Tuning a nanobody against a bacterial SCP2 domain-containing protein

The starting design is a 114-residue nanobody that sits against strands and adjoining loops of its target, a bacterial SCP2 domain-containing protein. All structures and binding outcomes here are computed predictions, and none comes from an assay.

Target sequence: MIADIFASLDQHFQPQALQKPQSYYFSIDDQKKTVLLSPEGCRVEEGKTLENADCVCKTSAEFFLKVWNDCYQPSLSDFLTGRIKSNNPDMLKLFLRAFSK

Starting design: QVQLVESGGGLVQVGGSLRLSCVVSGSISSRSFLGWYRQAPGKRREMVADIIGETSAWYAGSVKGRFTISRDNAKKTSYLQMNNVKPEDTGVYYCRLTGSGDYWGQGTQVTVSS

Predicted structure:
Amino acid sequence: MIADIFASLDQHFQPQALQKPQSYYFSIDDQKKTVLLSPEGCRVEEGKTLENADCVCKTSAEFFLKVWNDCYQPSLSDFLTGRIKSNNPDMLKLFLRAFSK
Amino acid sequence: QVQLVESGGGLVQVGGSLRLSCVVSGSISSRSFLGWYRQAPGKRREMVADIIGETSAWYAGSVKGRFTISRDNAKKTSYLQMNNVKPEDTGVYYCRLTGSGDYWGQGTQVTVSS
């Protein structure tokens, strides 16, 4: 489940992937998550707790689970067809790398 | 047994400055977040700024460049320096400590007047 993945993020976080603090907002169907990542730690919040996050990502639970569980890398086609939307796909790749995805 | 006490709130003129302080009683880890949230009437409580350690800080877009968060681990204190305040900064400001637990202060009112 999406909720379980985000609840356990801290346990799998690899801070060496980051050079500076980053903020993320995920909208995954009815699941809304705010994530703060830094070299010093990470925290996940329910809902939108920080306006203007550095990276915003909108997708379905099905597509997110494909990326997260099946090691699927989002393609240009996925962005063009709207299966996944983001203002900063490079930061989204950084997020996935920070959790070995 | 962890308690957070905010201070420094009050009335401030548009364009003015105000400094909020949050003192933590009890044990605190450098790996905890010690940040500031606010709630305006009719709105959800939202993050204003947060800090972990001494150098990793986040700011809401509406306060970047105007507000500065800092932390003194020896005094177990977080500070929010509010400069060039705007009417939309009016609200109740809460200190929050997260890490092994999740703790909130009682809040301090900030009112920006023309």

Numbering is sequential along each chain rather than by an antibody scheme. The target's Arg43 forms a salt bridge with binder Asp50 and hydrogen bonds with binder Tyr37 and Thr98. Target Leu36 lies against binder Phe33, Met47 and Trp58, while the loop bearing target Glu40 meets Ile52, Thr55 and Ser56 of the binder's CDR2. Each step makes one substitution in the working design, meaning the best binder so far.

1. If the binder takes on Asp50Phe, its engagement with the target will likely be severely impaired. This CDR2 aspartate pairs with target Arg43, and with phenylalanine the model finds no reliable placement for the binder. The probable cause is that a bulky, neutral ring replaces the arginine's counter-charge. Asp50 stays.

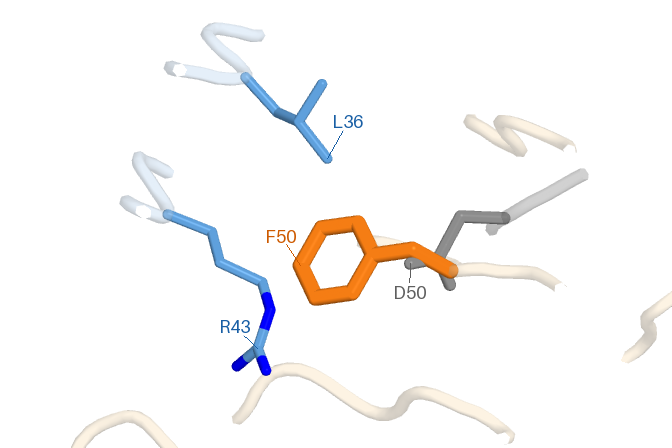
Asp50Phe beside target Leu36 and Arg43, with the old side chain gray, the new one orange and target residues blue. Only one of the repeated predictions is pictured each time, with dashes for its possible hydrogen bonds; the text counts only contacts that most of the models share.

2. Ile52Asp is predicted to weaken binding greatly. Isoleucine rests against target Glu40, whereas the aspartate variant has no dependable bound arrangement. Lost packing may be responsible, perhaps compounded by bringing two negative charges together. The substitution is dropped.

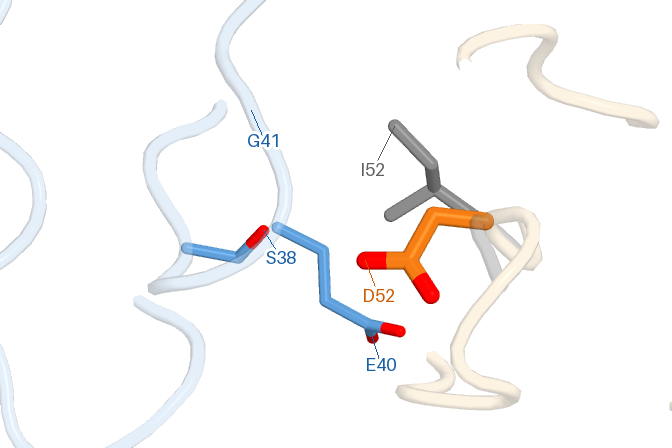
Ile52Asp, laid onto the earlier design's pose, with target Ser38, Glu40 and Gly41.

3. With Glu54Gln included, the binder is expected to outbind the working design. Both residues at this CDR2 position only graze target Glu40, so direct contacts do not explain the gain. Charges act at a distance, however, and the neutral amide may ease repulsion from that glutamate. Gln54 is carried forward.

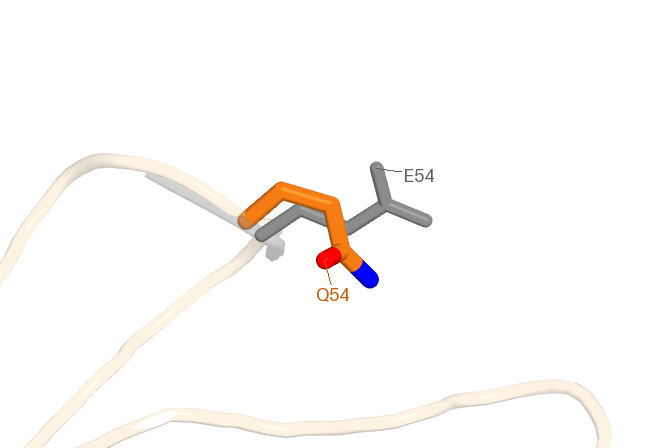
Glu54Gln, with no target residue close enough to be drawn.

4. According to the prediction, Ile52Asn makes the binder far worse at holding the target. Isoleucine's contact with target Glu40 gives way to a complex that cannot be modelled with confidence. Asparagine is neutral, so charge alone is unlikely to explain step 2, and the loss of isoleucine's nonpolar shape fits both results. Ile52 remains.

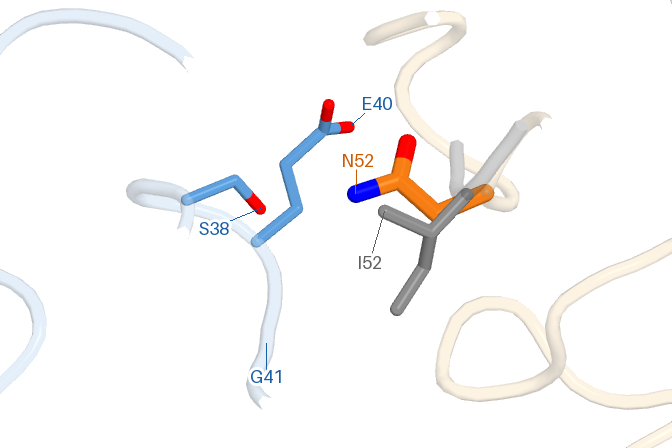
Ile52Asn, laid onto the earlier design's pose, with target Ser38, Glu40 and Gly41.

5. If the binder takes on Trp58Phe, its engagement will likely be enhanced. Tryptophan covers target Pro21, Ser23, Leu36, Leu37 and Ser38 and hydrogen-bonds to the backbone of target Gln22. Phenylalanine gives up that bond and lies against target Pro21, Gln22, Ser23 and Leu36. Elsewhere, binder Arg31 gains a hydrogen bond to the backbone of target Glu40, binder Ile52 reaches target Gly41, and binder Ser56 loses its backbone hydrogen bond to Glu40. The smaller ring may let the neighboring loops settle more favorably. Phe58 joins the working design.

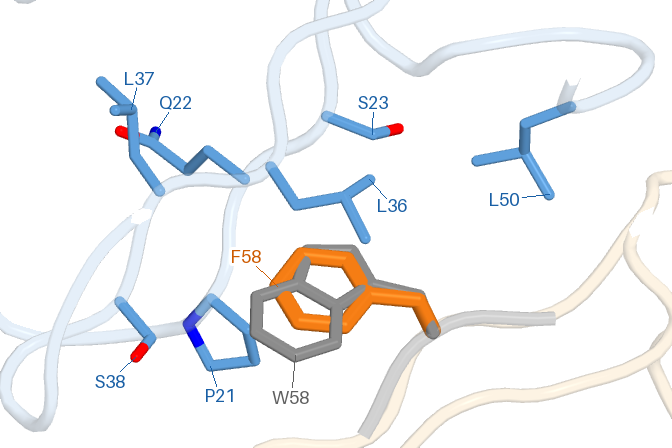
Trp58Phe with target Pro21, Gln22, Ser23, Leu36, Leu37, Ser38 and Leu50.

6. Ile52Leu sharply weakens predicted binding. Leucine touches target Glu40 and Gly41 just as isoleucine does, but the surroundings shift. Relative to the working design, binder Thr55 and Ser56 gain hydrogen bonds to target Glu40, and Ser56 gains another to target Ser38. Meanwhile binder Met47, Ser56 and Phe58 lose their packing against target Thr49, Pro21 and Ser23, respectively. Moving the side chain's branch point seems to disturb the fit in a way that added hydrogen bonds do not repay. Isoleucine is kept.

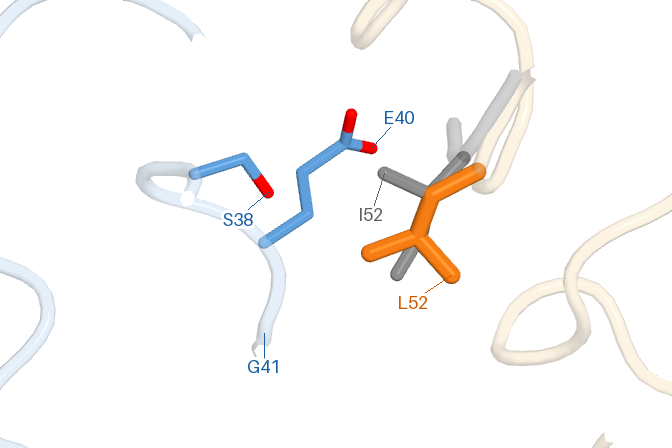
Ile52Leu with target Ser38, Glu40 and Gly41.

7. As long as Arg96Phe is included, the binder is expected to fall far short of the working design. This CDR3 arginine sits near the like charge of target Arg43 but also forms a salt bridge with target Glu45. With phenylalanine, no convincing complex emerges, which suggests that the bridge is worth more than relief from the repulsion. Arg96 stays.

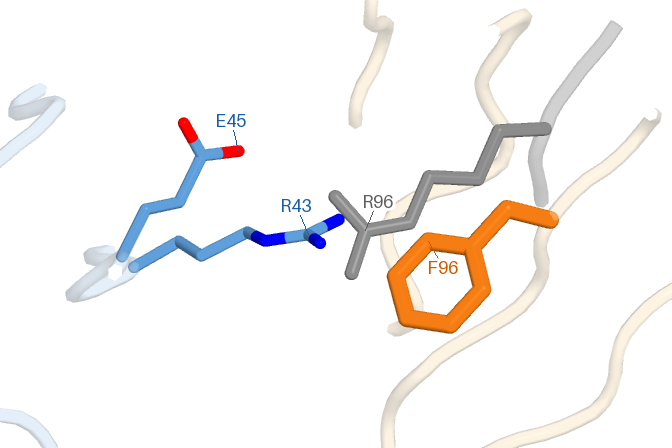
Arg96Phe with target Arg43 and Glu45.

8. According to the prediction, Phe58Arg makes the binder much worse at holding the target. The ring's contacts with target Pro21, Gln22, Ser23 and Leu36 give way to an uncertain placement. A flexible, charged side chain is probably a poor partner for the proline and leucine of this patch. The working design is unchanged.

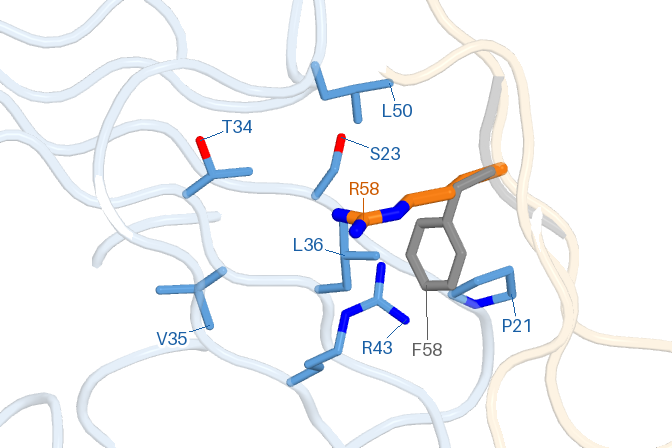
Phe58Arg, laid onto the earlier design's pose, with target residues including Pro21, Ser23, Leu36 and Arg43.

9. If the binder takes on Arg31Trp, its engagement will likely be badly impaired. Arg31, in CDR1, hydrogen-bonds to the backbone of target Glu40, and the tryptophan variant cannot be positioned reliably. The lost bond, the lost positive charge near an acidic residue and the ring's bulk could each contribute. Arginine is retained.

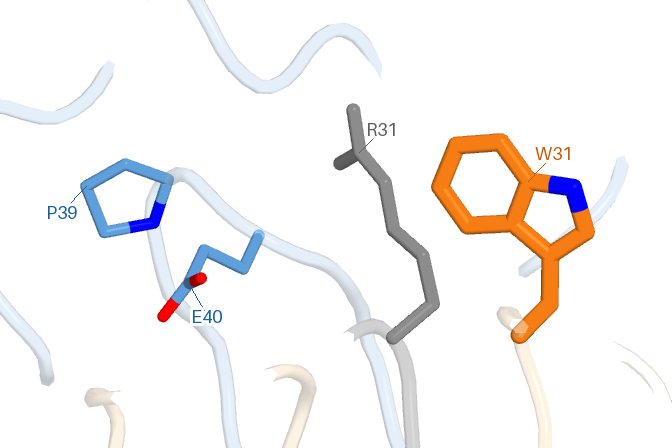
Arg31Trp with target Pro39 and Glu40.

10. Thr98Ser leaves predicted binding about unchanged. The CDR3 threonine both hydrogen-bonds to target Arg43 and rests against it, while serine keeps only the packing. That bond appears dispensable, perhaps because the arginine has other partners in binder Asp50 and Tyr37. With no clear gain, Thr98 stays.

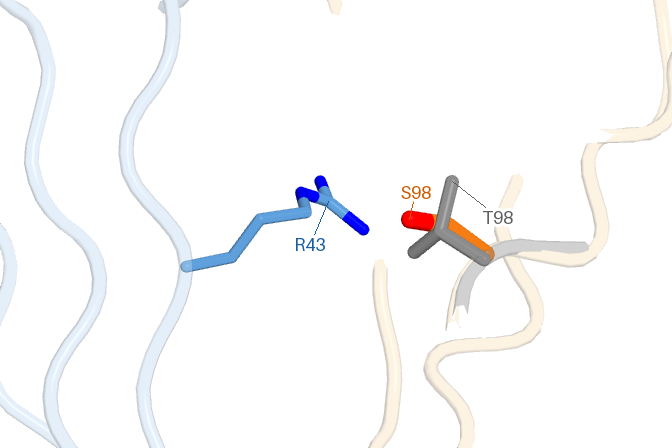
Thr98Ser with target Arg43.

11. With Phe58Met included, the binder is expected to underperform the working design by a wide margin. Phenylalanine spans the patch around target Pro21 and Leu36, but methionine yields no trustworthy bound structure. Since methionine is also nonpolar, the site seems to need a flat, rigid ring as well as hydrophobicity. Phe58 is kept.

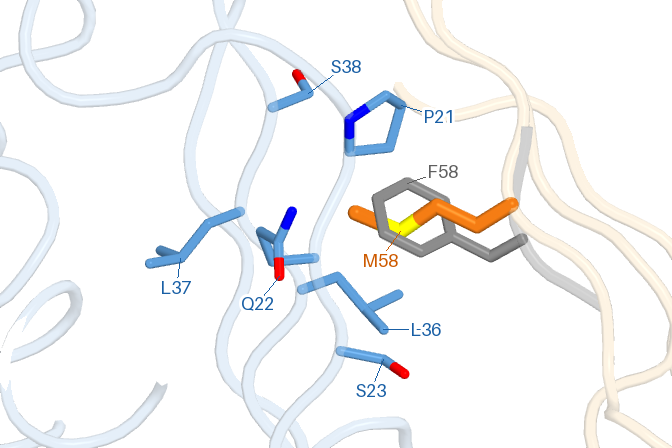
Phe58Met with target Pro21, Gln22, Ser23, Leu36, Leu37 and Ser38.

12. According to the prediction, Ser30Asn makes the binder better at holding the target. Either residue at this CDR1 position merely brushes target Glu40. The new contact lies elsewhere, between binder Asp50 and target Leu36. A small change in how the binder sits is plausible, though local contacts do not explain the gain. Asn30 is carried forward with Gln54 and Phe58.

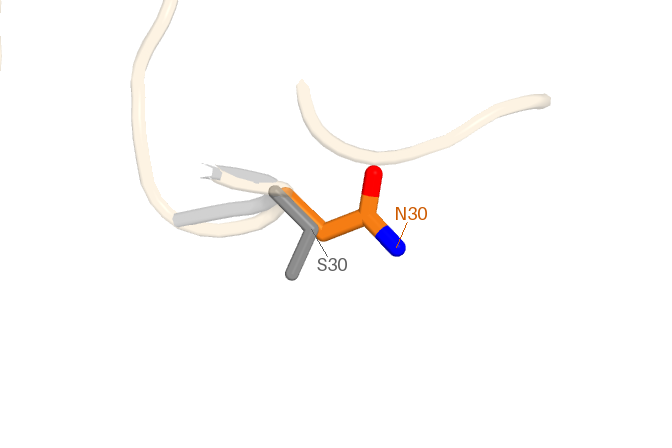
Ser30Asn, with no target residue close enough to be drawn.

13. If the binder now takes on Thr98Ser, its engagement will likely be preserved. Serine hardly reaches target Arg43, giving up threonine's hydrogen bond and packing, and binder Asp50 loses its contact with target Leu36. These losses appear to cost little, which cautions against crediting step 12 to the Leu36 contact alone. The working design keeps threonine.

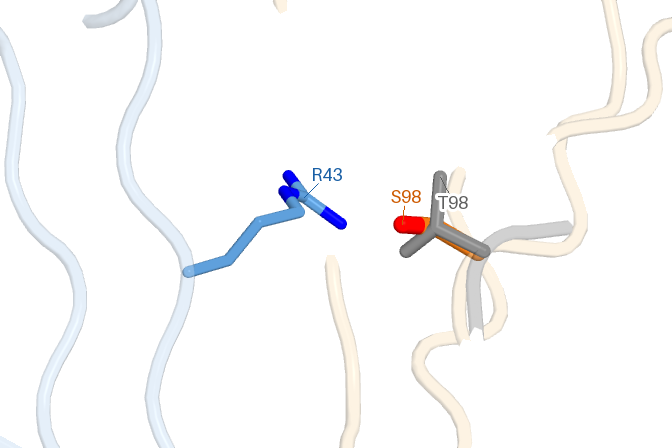
Thr98Ser beside target Arg43.

14. Tyr59Trp is predicted to weaken binding. Both rings at this CDR2 position make only glancing contact with target Leu50 and Glu51. Binder Asp50 again parts from target Leu36, but that was tolerated in step 13, so the contacts leave this decline unexplained. Tyr59 remains.

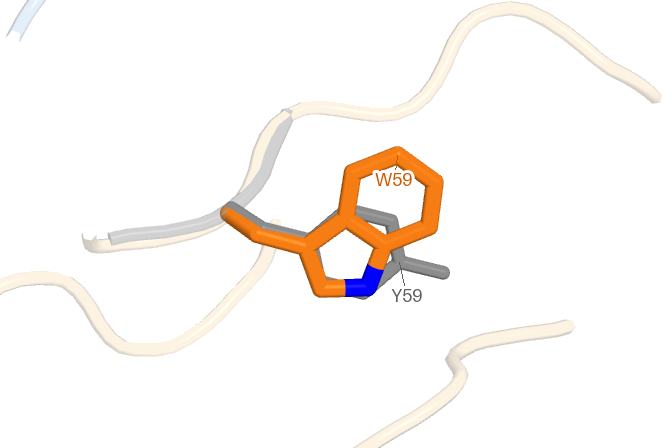
Tyr59Trp, with no target residue close enough to be drawn.

15. As long as Phe58Gln is included, the binder is expected to trail far behind the working design. Where phenylalanine lies against target Pro21, Gln22, Ser23 and Leu36, glutamine leaves the binding geometry unresolved. Charged, nonpolar and neutral polar replacements have all fared poorly, pointing to the missing aromatic ring as their shared problem. The substitution is dropped.

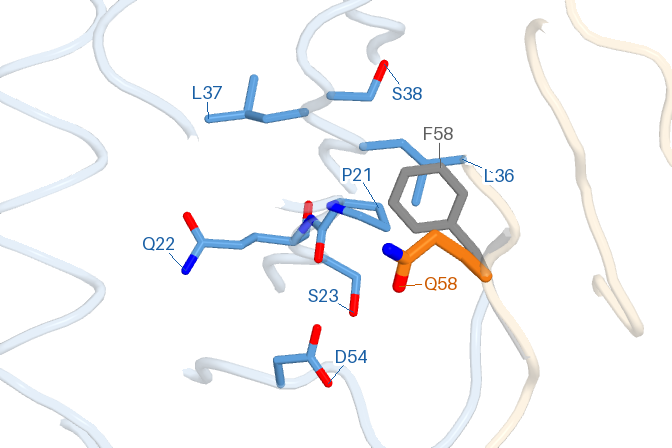
Phe58Gln, laid onto the earlier design's pose, with target residues including Pro21, Gln22, Ser23 and Leu36.

16. According to the prediction, Ile52Leu, repeated with Asn30 present, makes the binder far worse at holding the target. Leucine still meets target Glu40 and Gly41, and binder Thr55 and Ser56 gain the same hydrogen bonds as in step 6. Binder Asp50 and Phe58 lose their packing against target Leu36 and Ser23, respectively, and binder Ser62 loses its backbone hydrogen bond to target Glu51. The repeat supports the idea that shape at position 52 affects the wider fit. Ile52 stays.

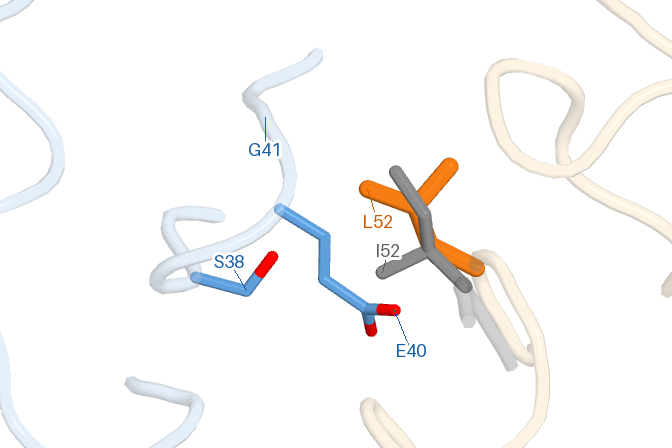
Ile52Leu beside target Ser38, Glu40 and Gly41.

The best design overall carries Ser30Asn + Glu54Gln + Trp58Phe and is predicted to bind far better than the start, with a confidently modelled interface.

Final design: QVQLVESGGGLVQVGGSLRLSCVVSGSISNRSFLGWYRQAPGKRREMVADIIGQTSAFYAGSVKGRFTISRDNAKKTSYLQMNNVKPEDTGVYYCRLTGSGDYWGQGTQVTVSS

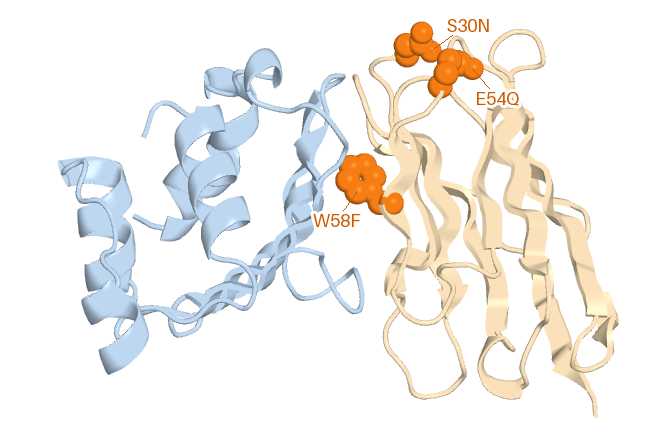
The whole final complex, with the target pale blue, the binder pale orange and side chains that differ from the start as orange spheres.

Against this target, the predictions favor complementary charges, with binder Asp50 facing target Arg43 and binder Arg96 facing target Glu45, along with binder Arg31 bonding to the backbone of target Glu40. They also favor specific shapes: isoleucine at binder position 52 against target Glu40 and Gly41, and an aromatic ring at 58, preferably phenylalanine, over target Pro21, Gln22, Ser23 and Leu36. At the binder's margins, Asn30 and neutral Gln54 are preferred, while position 98 accepts threonine or serine. Binder Phe33 and Met47 add packing, and binder Tyr37, Ser56, Gly61 and Ser62 add hydrogen bonds, although no step tests their importance.

The predictions disfavor aromatic replacements for the binder's charged residues at 31, 50 and 96, nonaromatic side chains at 58, tryptophan at 59, and every replacement tried at 52, even one as similar as leucine.